# Tuning a nanobody against an Alistipes TonB C-terminal domain

The target was a TonB C-terminal domain-containing protein from Alistipes, and the sequence used may represent just one domain of it. The site lay across several beta strands, bordered by a helix and a loop near the N terminus.

Target sequence: MKEDLPFVSAETLPRFQGQDLNGFRKWVQERIAPSKIVPGSGIPGRVVVSFVIDTTGRLTQIRILQSPDRSLSDEVVRVLKQSPRWEPGRQFDRKVPVKFCIPVDFRQRQQPTKQDRNRD

Starting nanobody (VHH): EVQLVESGGGLVQAGESLRLSCAASGSIDIINDMGWYRQPPGKQREGVAAINFDGSTSYAESVKGRFAISKANAKNTVYLQMNSLRPEDTAVYYCKVVTFLGRYWGQGTQVTVSS

A model of the two together, with the target as the first chain:
Amino acid sequence: MKEDLPFVSAETLPRFQGQDLNGFRKWVQERIAPSKIVPGSGIPGRVVVSFVIDTTGRLTQIRILQSPDRSLSDEVVRVLKQSPRWEPGRQFDRKVPVKFCIPVDFRQRQQPTKQDRNRD
Amino acid sequence: EVQLVESGGGLVQAGESLRLSCAASGSIDIINDMGWYRQPPGKQREGVAAINFDGSTSYAESVKGRFAISKANAKNTVYLQMNSLRPEDTAVYYCKVVTFLGRYWGQGTQVTVSS
Repeated sequence: MKEDLPFVSAETLPRFQGQDLNGFRKWVQERIAPSKIVPGSGIPGRVVVSFVIDTTGRLTQIRILQSPDRSLSDEVVRVLKQSPRWEPGRQFDRKVPVKFCIPVDFRQRQQPTKQDRNRD
Repeated sequence: EVQLVESGGGLVQAGESLRLSCAASGSIDIINDMGWYRQPPGKQREGVAAINFDGSTSYAESVKGRFAISKANAKNTVYLQMNSLRPEDTAVYYCKVVTFLGRYWGQGTQVTVSS
């Protein structure tokens, strides 16, 4: 019986190599195969994926919540399976599983240029 | 930029009910969870209830069976139904929204339960 899902606001959330969830999202973004990235003039692709960091720090229970195309969501799954162990979440000094969701964007990011360099 | 607007607080007698609402607006992206915290007079802020993006819920032991959290995804709104209120439930209640970018807090709404 799995009635009681992890409390997302656990006292201590899982940490990815000392980083928060956005740090992990960036780690994922950096590992998307270049052949899957839509050129700057293309339609933006976004995959929304959920997963659980279990009590041993393993990334498990990968589920695609939203995807424009199976080849993109397959790429997200491939990258997530490469995740090293996380520091697990804790509640009342007990390790607890924690469920997250993140977006993964497949739009090509333009390199900063002199015109694109912002002062703030 | 995310703005949270709480409503529904007030003064009630022990045993009565209140329903709190919190609407999130602005540059909202994927929400991981929404929840309620409270700060009783002279005490630290404590968690009350939370609801995950997949609808799963959790509650502080002191409110189980009396409070119910729910949400309306289309409105980015979370609710807290508070039944069988007790004087010890008196607190400022804060809405919290968590996205992958960070955590956001409302300004709080006062709930006062008289005996």

All structures and binding outcomes described here were computed, not measured. Residues are numbered sequentially along each chain, without an antibody numbering scheme.

In the starting model, the binder's CDR1 set Ile30 against target Val48 and Pro103, while its Asp29 formed a salt bridge with target Arg46 and its Asn32 hydrogen-bonded to the backbone of target Cys101. In CDR2, Phe53 lay on the strands and Asp54 paired with target Lys99. In CDR3, Phe100 and Leu101 met the helix. Each variant was built from the best design so far and compared with it.

## p.Ser56Asn and p.Leu101Phe

The variant combining p.Ser56Asn in CDR2 with p.Leu101Phe in CDR3 underperformed in silico and was dropped. Binder position 56 had no lasting contact with either side chain. Leu101 had rested against target Asn22, which the phenylalanine only grazed, and the pose shifted. The rigid ring may have fitted the helix less well, though neither change was tested alone.

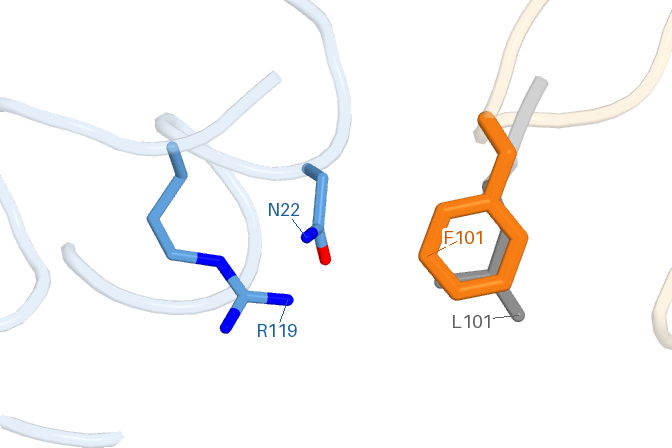
The p.Leu101Phe change, with the old side chain in gray, the new one in orange, and target Asn22 and Arg119 in blue. Throughout, dashed lines are the polar contacts of just the one model drawn; a bond that most other predictions lack is treated as absent in the text.

## p.Asp54Trp

In CDR2, p.Asp54Trp was predicted to be severely damaging and was not kept. The aspartate had lain against target Lys99 and formed a salt bridge with it; with tryptophan, the binder could not be placed reliably. Losing the charge pair, adding a bulky ring, or both probably accounted for this.

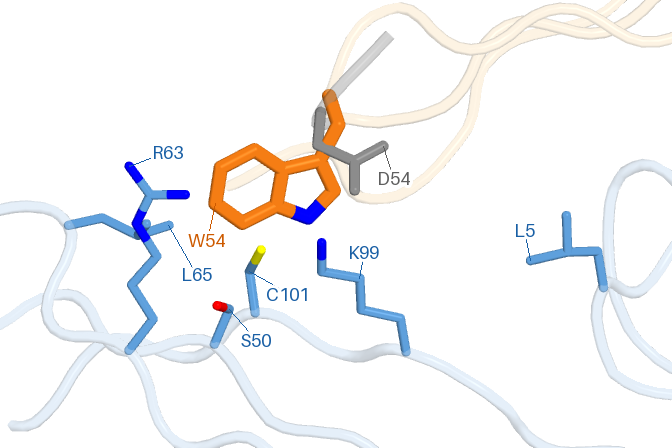
The p.Asp54Trp change amid target Arg63, Leu65 and Lys99.

## p.Ile31Tyr and p.Lys96Thr

With p.Ile31Tyr in CDR1 and p.Lys96Thr in CDR3, the binder was predicted to bind far worse, and the pair was discarded. Ile31 had only brushed target Cys101, and binder Lys96 had no regular partner on the target. The variant gave no trustworthy pose, a loss those sparse contacts did not explain.

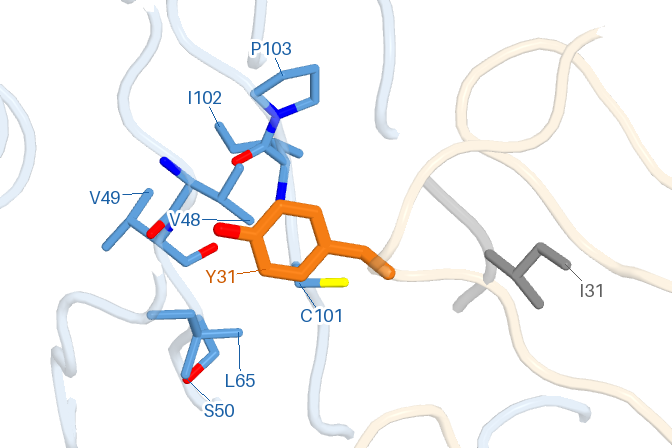
The p.Ile31Tyr change, overlaid on the earlier pose, near target Val48, Ser50 and Cys101.

## p.Phe53Trp and p.Ser58Leu

The CDR2 pair p.Phe53Trp and p.Ser58Leu was far inferior by the score and was set aside. Binder Phe53 had contacted target Ser50, Leu65, Lys99, Phe100 and Cys101. In a shifted pose, tryptophan lost target Lys99 and Phe100. Leu58 settled against target Phe7 and Val8, where serine had only skimmed Phe7. The added hydrophobic contact apparently could not offset a poorer fit on the strands.

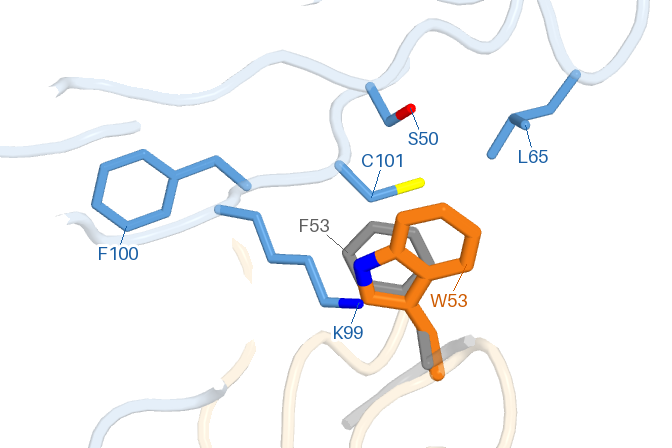
The p.Phe53Trp change with target Ser50, Leu65, Lys99, Phe100 and Cys101.

## p.Phe53Thr and p.Phe100Gly

Together, p.Phe53Thr and p.Phe100Gly were predicted to be highly damaging, so both phenylalanines stayed. Binder Phe53 had covered the strands, and binder Phe100 had met target Leu21, Asn22, Arg25 and Pro103. No dependable pose emerged without them, plausibly because threonine and glycine bury far less surface.

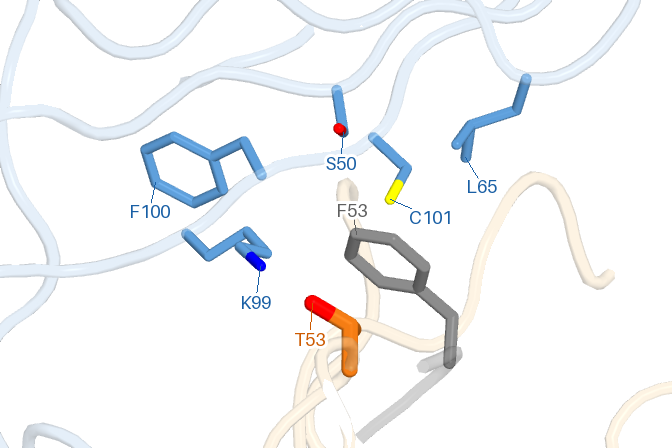
The p.Phe53Thr change beside target Ser50, Leu65 and Cys101.

## p.Ile30Leu, p.Ile31Tyr and p.Phe100Trp

A variant carrying p.Ile30Leu, p.Ile31Tyr and p.Phe100Trp underperformed heavily in silico, leaving the starting design in place. The two CDR1 isoleucines had faced the strands and binder Phe100 the helix, but the new placement was too uncertain to assign contacts. The larger aromatics may have crowded the interface, although no single change could be blamed.

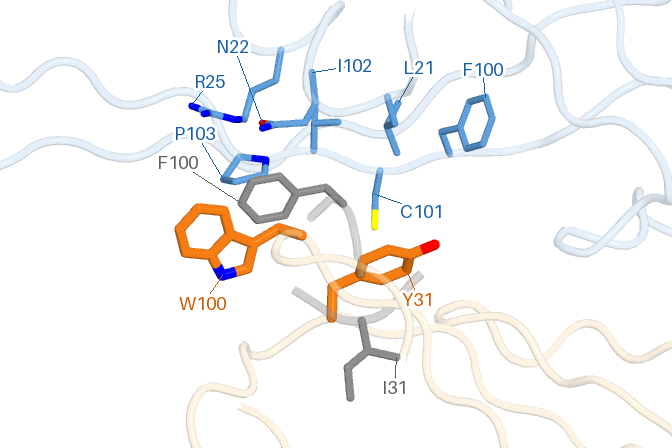
The p.Phe100Trp and p.Ile31Tyr changes, overlaid on the earlier pose, with target Leu21, Arg25, Cys101 and Pro103.

## p.Ile30Leu

On its own, p.Ile30Leu was predicted to be advantageous, and this variant became the best design so far. Isoleucine had contacted target Val48 and Pro103; leucine kept Val48 and met Cys101 and Ile102 instead of Pro103. Leucine is the same size but branches farther from the backbone, which may have suited the strand surface. The preceding loss therefore seemed to depend on the accompanying changes.

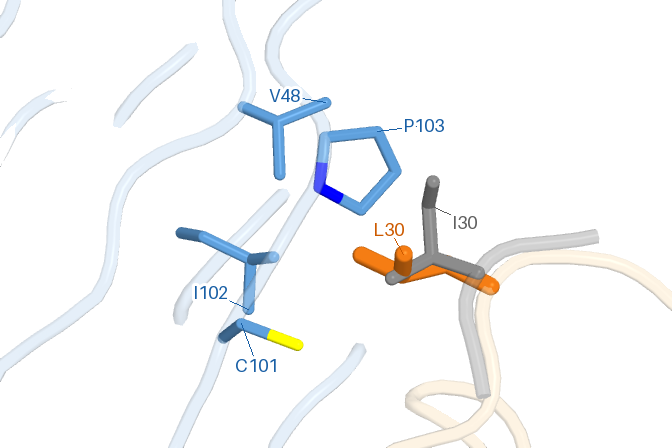
The p.Ile30Leu change with target Val48, Cys101, Ile102 and Pro103.

## p.Leu30Met, p.Phe53Tyr and p.Tyr59Phe

After p.Leu30Met, p.Phe53Tyr and p.Tyr59Phe, the binder was predicted to bind much more weakly, and none was retained. Met30 kept leucine's contacts and added target Pro103. Tyr53 gained target Val48 but lost Ser50, Lys99 and Phe100, while binder Phe59 gave up faint contacts with target Glu3 and Phe7. Elsewhere, binder Ser56 gained a hydrogen bond to target Lys99, and binder Leu101 left target Asn22. The new hydroxyl at position 53 was one possible cause of the decline.

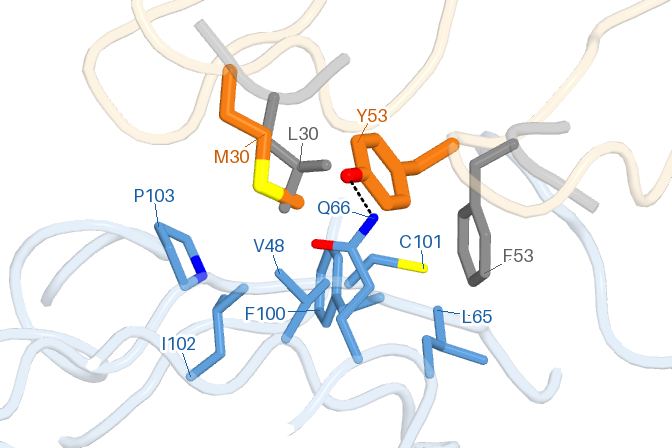
The p.Phe53Tyr and p.Leu30Met changes near target Val48, Leu65, Cys101 and Pro103.

## p.Leu30Tyr

The single change p.Leu30Tyr was far inferior by the score, so leucine remained. Tyrosine still reached target Val48 and Cys101 but lost Ile102. This largely nonpolar patch seemed to suit a compact aliphatic side chain better than a long ring with a polar tip.

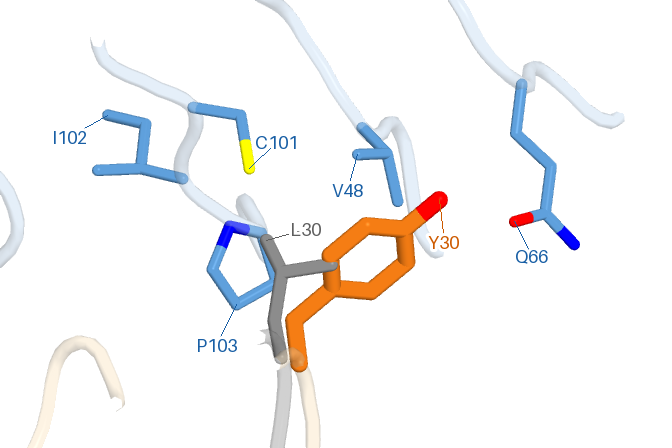
The p.Leu30Tyr change beside target Val48, Cys101 and Ile102.

## p.Ala50Trp, p.Ser58Tyr and p.Tyr59Arg

The CDR2 changes p.Ala50Trp, p.Ser58Tyr and p.Tyr59Arg were predicted to be very damaging together and were rejected. Binder position 50 traded a slight contact with target Val8 for one with Pro6. Position 58 moved from target Phe7 to Asp4 and Pro6, and Arg59 lost tyrosine's light contacts. The added bulk may have fitted poorly beside the target's N-terminal segment.

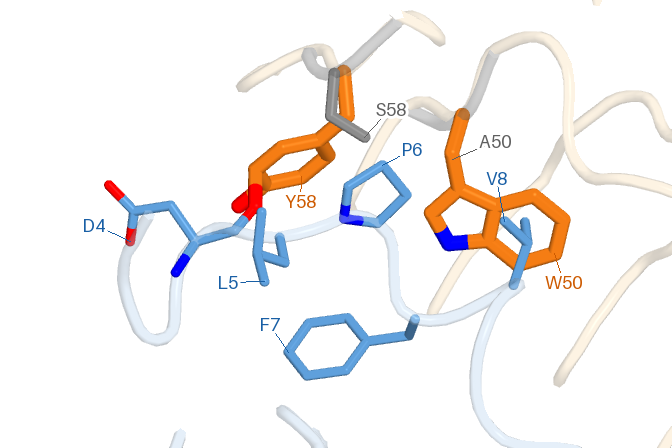
The p.Ser58Tyr and p.Ala50Trp changes along target Asp4 to Val8, with the old binder overlaid on the new pose.

## p.Tyr59Leu

In CDR2, p.Tyr59Leu was predicted to be tolerated but offered no gain, so it was not adopted. Tyrosine had grazed target Glu3 and Phe7, whereas leucine made no consistent contact. Those peripheral touches probably contributed little.

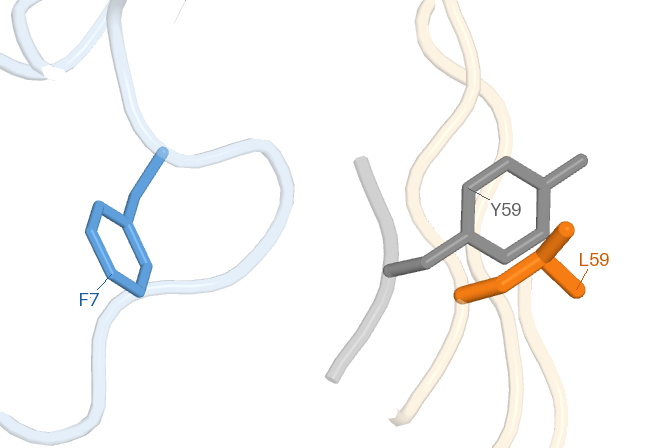
The p.Tyr59Leu change with target Phe7.

## p.Ser56Glu and p.Ser58Gly

The variant with p.Ser56Glu and p.Ser58Gly outperformed the best design so far in silico and replaced it. Binder Ser56 had lacked a stable partner, but glutamate formed a salt bridge with target Lys99. Gly58 only brushed target Phe7, against which serine had rested, and the pose shifted. A longer, acidic side chain reaching the lysine was a plausible explanation, although glycine's flexibility may also have helped.

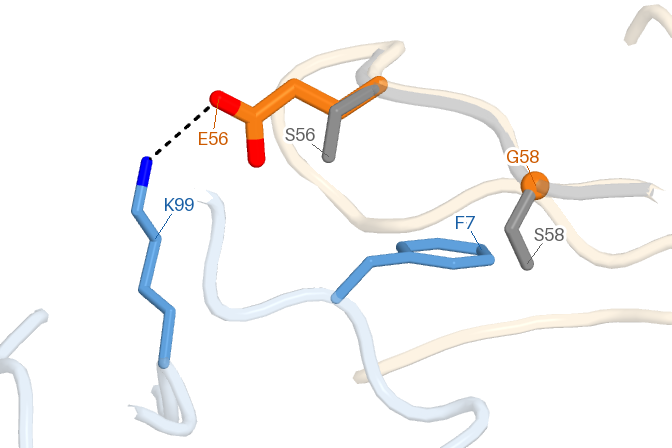
The p.Ser58Gly and p.Ser56Glu changes with target Phe7 and Lys99, the old binder overlaid on the new pose.

## p.Asp33Asn, p.Glu56Arg and p.Thr57Ile

Combining p.Asp33Asn, p.Glu56Arg and p.Thr57Ile gave a variant predicted to bind far worse, which was dropped. Arg56 lay against target Phe7, and the salt bridge to target Lys99 was gone. Asn33 merely skimmed target Phe7 and Val8, where aspartate had sat against Val8, and position 57 stayed out of contact. The pose moved, and binder Asn32 lost its packing with target Cys101. Reversing the charge beside a lysine probably contributed.

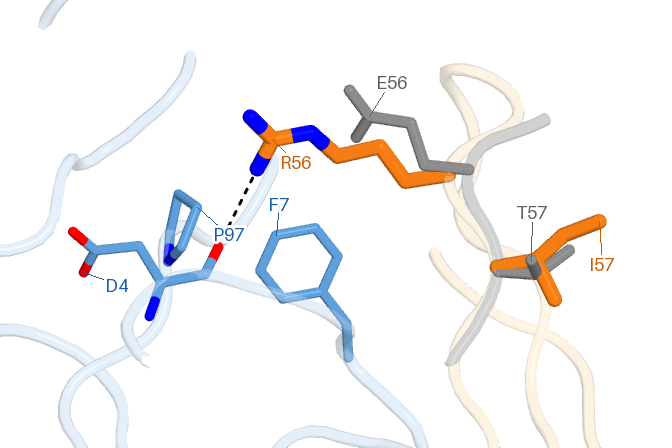
The p.Glu56Arg and p.Thr57Ile changes with target Asp4, Phe7 and Pro97, the old binder overlaid on the new pose.

## p.Phe53Arg and p.Phe100Gly

Pairing p.Phe53Arg with p.Phe100Gly was greatly inferior by the score, and neither was kept. Binder Phe53 had covered the strands, while binder Phe100 by now also shared a backbone-to-backbone hydrogen bond with target Asn22. Removing both rings again left no credible pose, suggesting that at least one was an anchor.

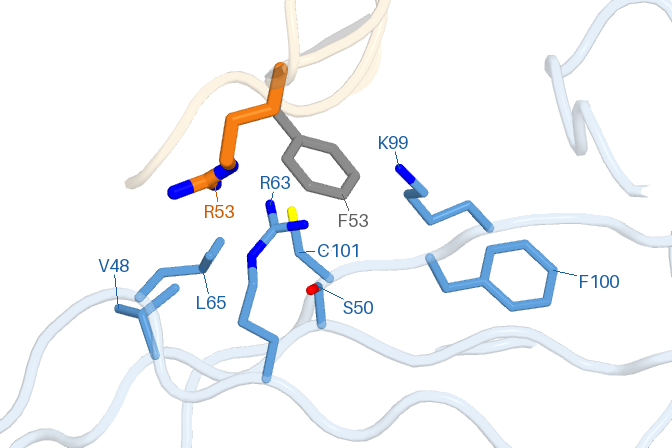
The p.Phe53Arg change, overlaid on the earlier pose, amid target Ser50, Arg63, Leu65 and Lys99.

## p.Phe100Tyr and p.Arg103Glu

The CDR3 changes p.Phe100Tyr and p.Arg103Glu left predicted binding about the same and were not carried forward. Tyrosine preserved the contacts with target Leu21, Asn22, Arg25 and Pro103, including the backbone hydrogen bond, so there appeared to be room for its hydroxyl. Binder Glu103 lost only a marginal contact with target Leu13.

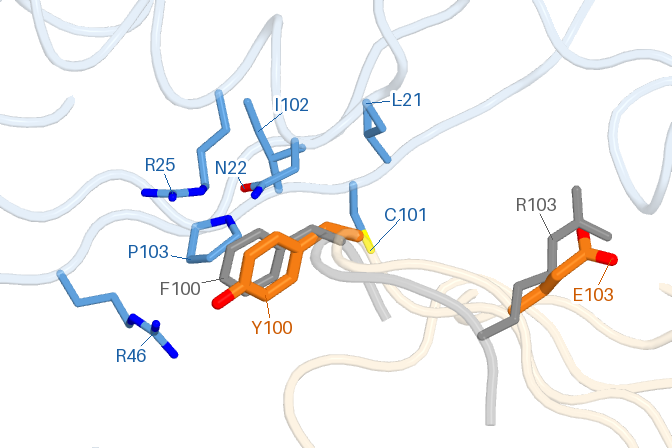
The p.Phe100Tyr and p.Arg103Glu changes with target Leu21, Asn22, Arg25 and Pro103.

## p.Asn52Trp, p.Glu56Trp and p.Arg103Leu

With p.Asn52Trp, p.Glu56Trp and p.Arg103Leu, the binder was predicted to bind more weakly, and the variant was discarded. Trp56 exchanged the salt bridge for contacts with target Lys2, Asp4 and Leu5. Binder position 52, previously unengaged, grazed target Phe7 and Lys99, and position 103 still brushed target Leu13.

As the pose shifted, binder Asp33 left target Val8. Binder Asn32 moved its packing from target Cys101 to Phe100 and hydrogen-bonded to the target's Lys99 backbone. The new contacts apparently did not make up for those lost.

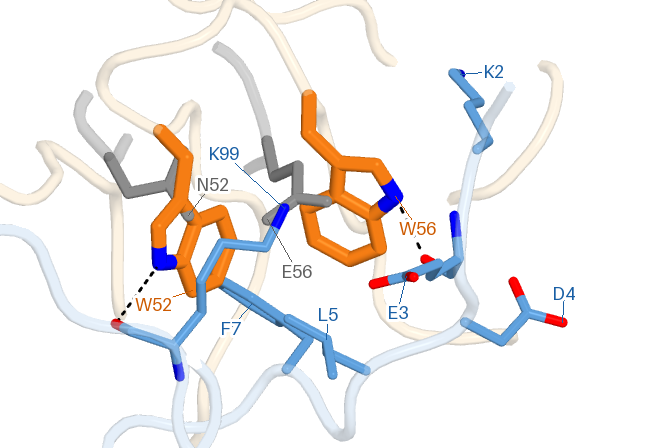
The p.Glu56Trp and p.Asn52Trp changes near target Lys2, Asp4, Leu5, Phe7 and Lys99.

## p.Leu30Thr and p.Tyr104Met

The pair p.Leu30Thr and p.Tyr104Met underperformed in silico and was set aside. In the best design so far, Leu30 spanned target Val48, Cys101, Ile102 and Pro103; threonine kept only Pro103. The pose shifted, and binder Asp33 lost target Val8. Since CDR3 position 104 had no persistent contact either way, the smaller, more polar threonine was the likelier cause.

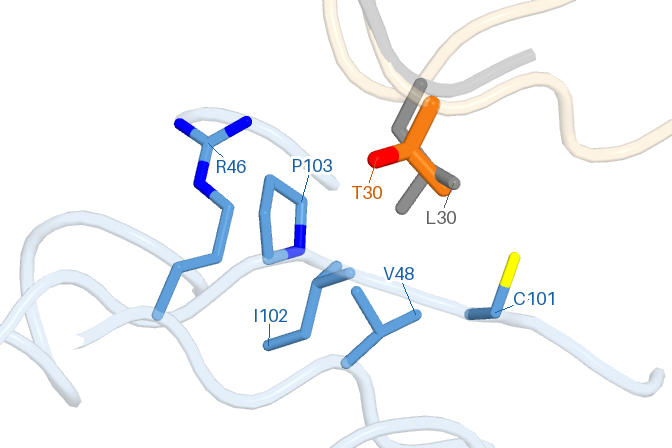
The p.Leu30Thr change with target Val48, Cys101, Ile102 and Pro103.

## p.Asp33Leu and p.Phe100Tyr

A variant with p.Asp33Leu and p.Phe100Tyr was roughly equivalent by the score and was not adopted. In CDR1, Leu33 kept aspartate's contact with target Val8 and added Ser9. Binder Tyr100 retained the backbone hydrogen bond to target Asn22 but no longer packed against that residue. The changes may each have been neutral, or may have offset one another.

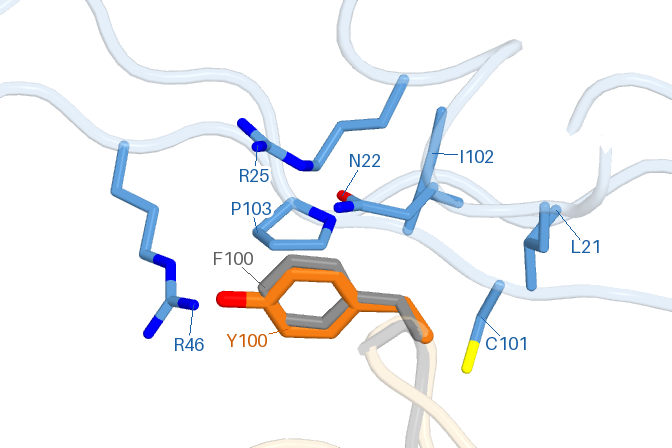
The p.Phe100Tyr change beside target Leu21, Asn22, Arg25 and Pro103.

## p.Asp33Leu, p.Gly55Asp and p.Val98Ile

Carrying p.Asp33Leu, p.Gly55Asp and p.Val98Ile, the binder was predicted to bind more tightly, and all three were kept. Leu33 again reached target Ser9 as well as Val8, a reasonable partner for a nonpolar side chain. Binder positions 55 in CDR2 and 98 in CDR3 made no sustained contact before or after. Because Leu33 had brought no net gain alongside Tyr100, the contacts did not establish which change mattered.

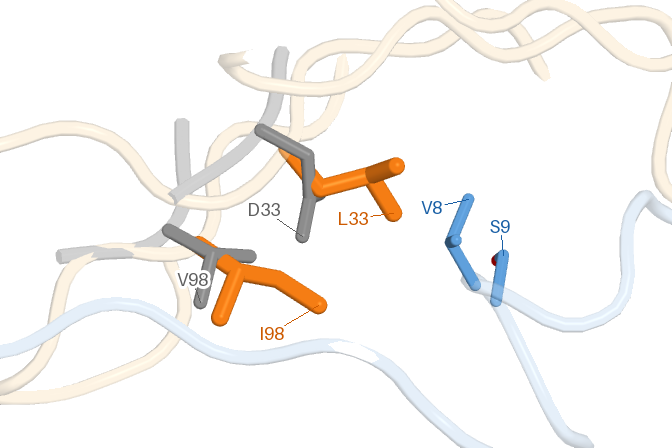
The p.Asp33Leu and p.Val98Ile changes with target Val8 and Ser9.

## The resulting design

The best design overall carried p.Ile30Leu, p.Asp33Leu, p.Gly55Asp, p.Ser56Glu, p.Ser58Gly and p.Val98Ile. It was far superior to the start by the score, and its interface was modelled with confidence.

Final sequence: EVQLVESGGGLVQAGESLRLSCAASGSIDLINLMGWYRQPPGKQREGVAAINFDDETGYAESVKGRFAISKANAKNTVYLQMNSLRPEDTAVYYCKVITFLGRYWGQGTQVTVSS

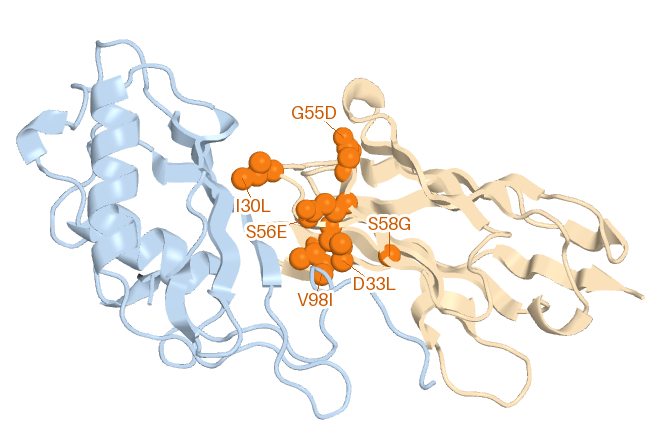
The whole final complex, with the target pale blue, the binder pale orange and side chains that differ from the start as orange spheres.

## What this target wanted from a binder

On the strands, the predictions favored a medium-sized aliphatic side chain at binder position 30, with leucine the best tried, and phenylalanine at 53. Against the helix, they favored phenylalanine or tyrosine at binder position 100. Every variant replacing Phe53 fared much worse, though each carried other changes too.

Around these nonpolar contacts, they favored acids facing the target's basic residues. In the final model, binder Asp29 paired with target Arg46, binder Asp54 with target Arg63 and Lys99, and binder Glu56 with target Lys99. Binder Asn32 held the backbone of target Cys101, although it and Asp29 were never varied. Leucine at binder position 33 was compatible with the loop at target Val8 and Ser9.

The predictions argued against tyrosine at binder position 30 and tryptophan at 54. Less directly, through combined changes, they disfavored threonine at 30, losing the acid at 56, removing both rings at 53 and 100, and adding bulk to CDR2 beside the target's N-terminal segment.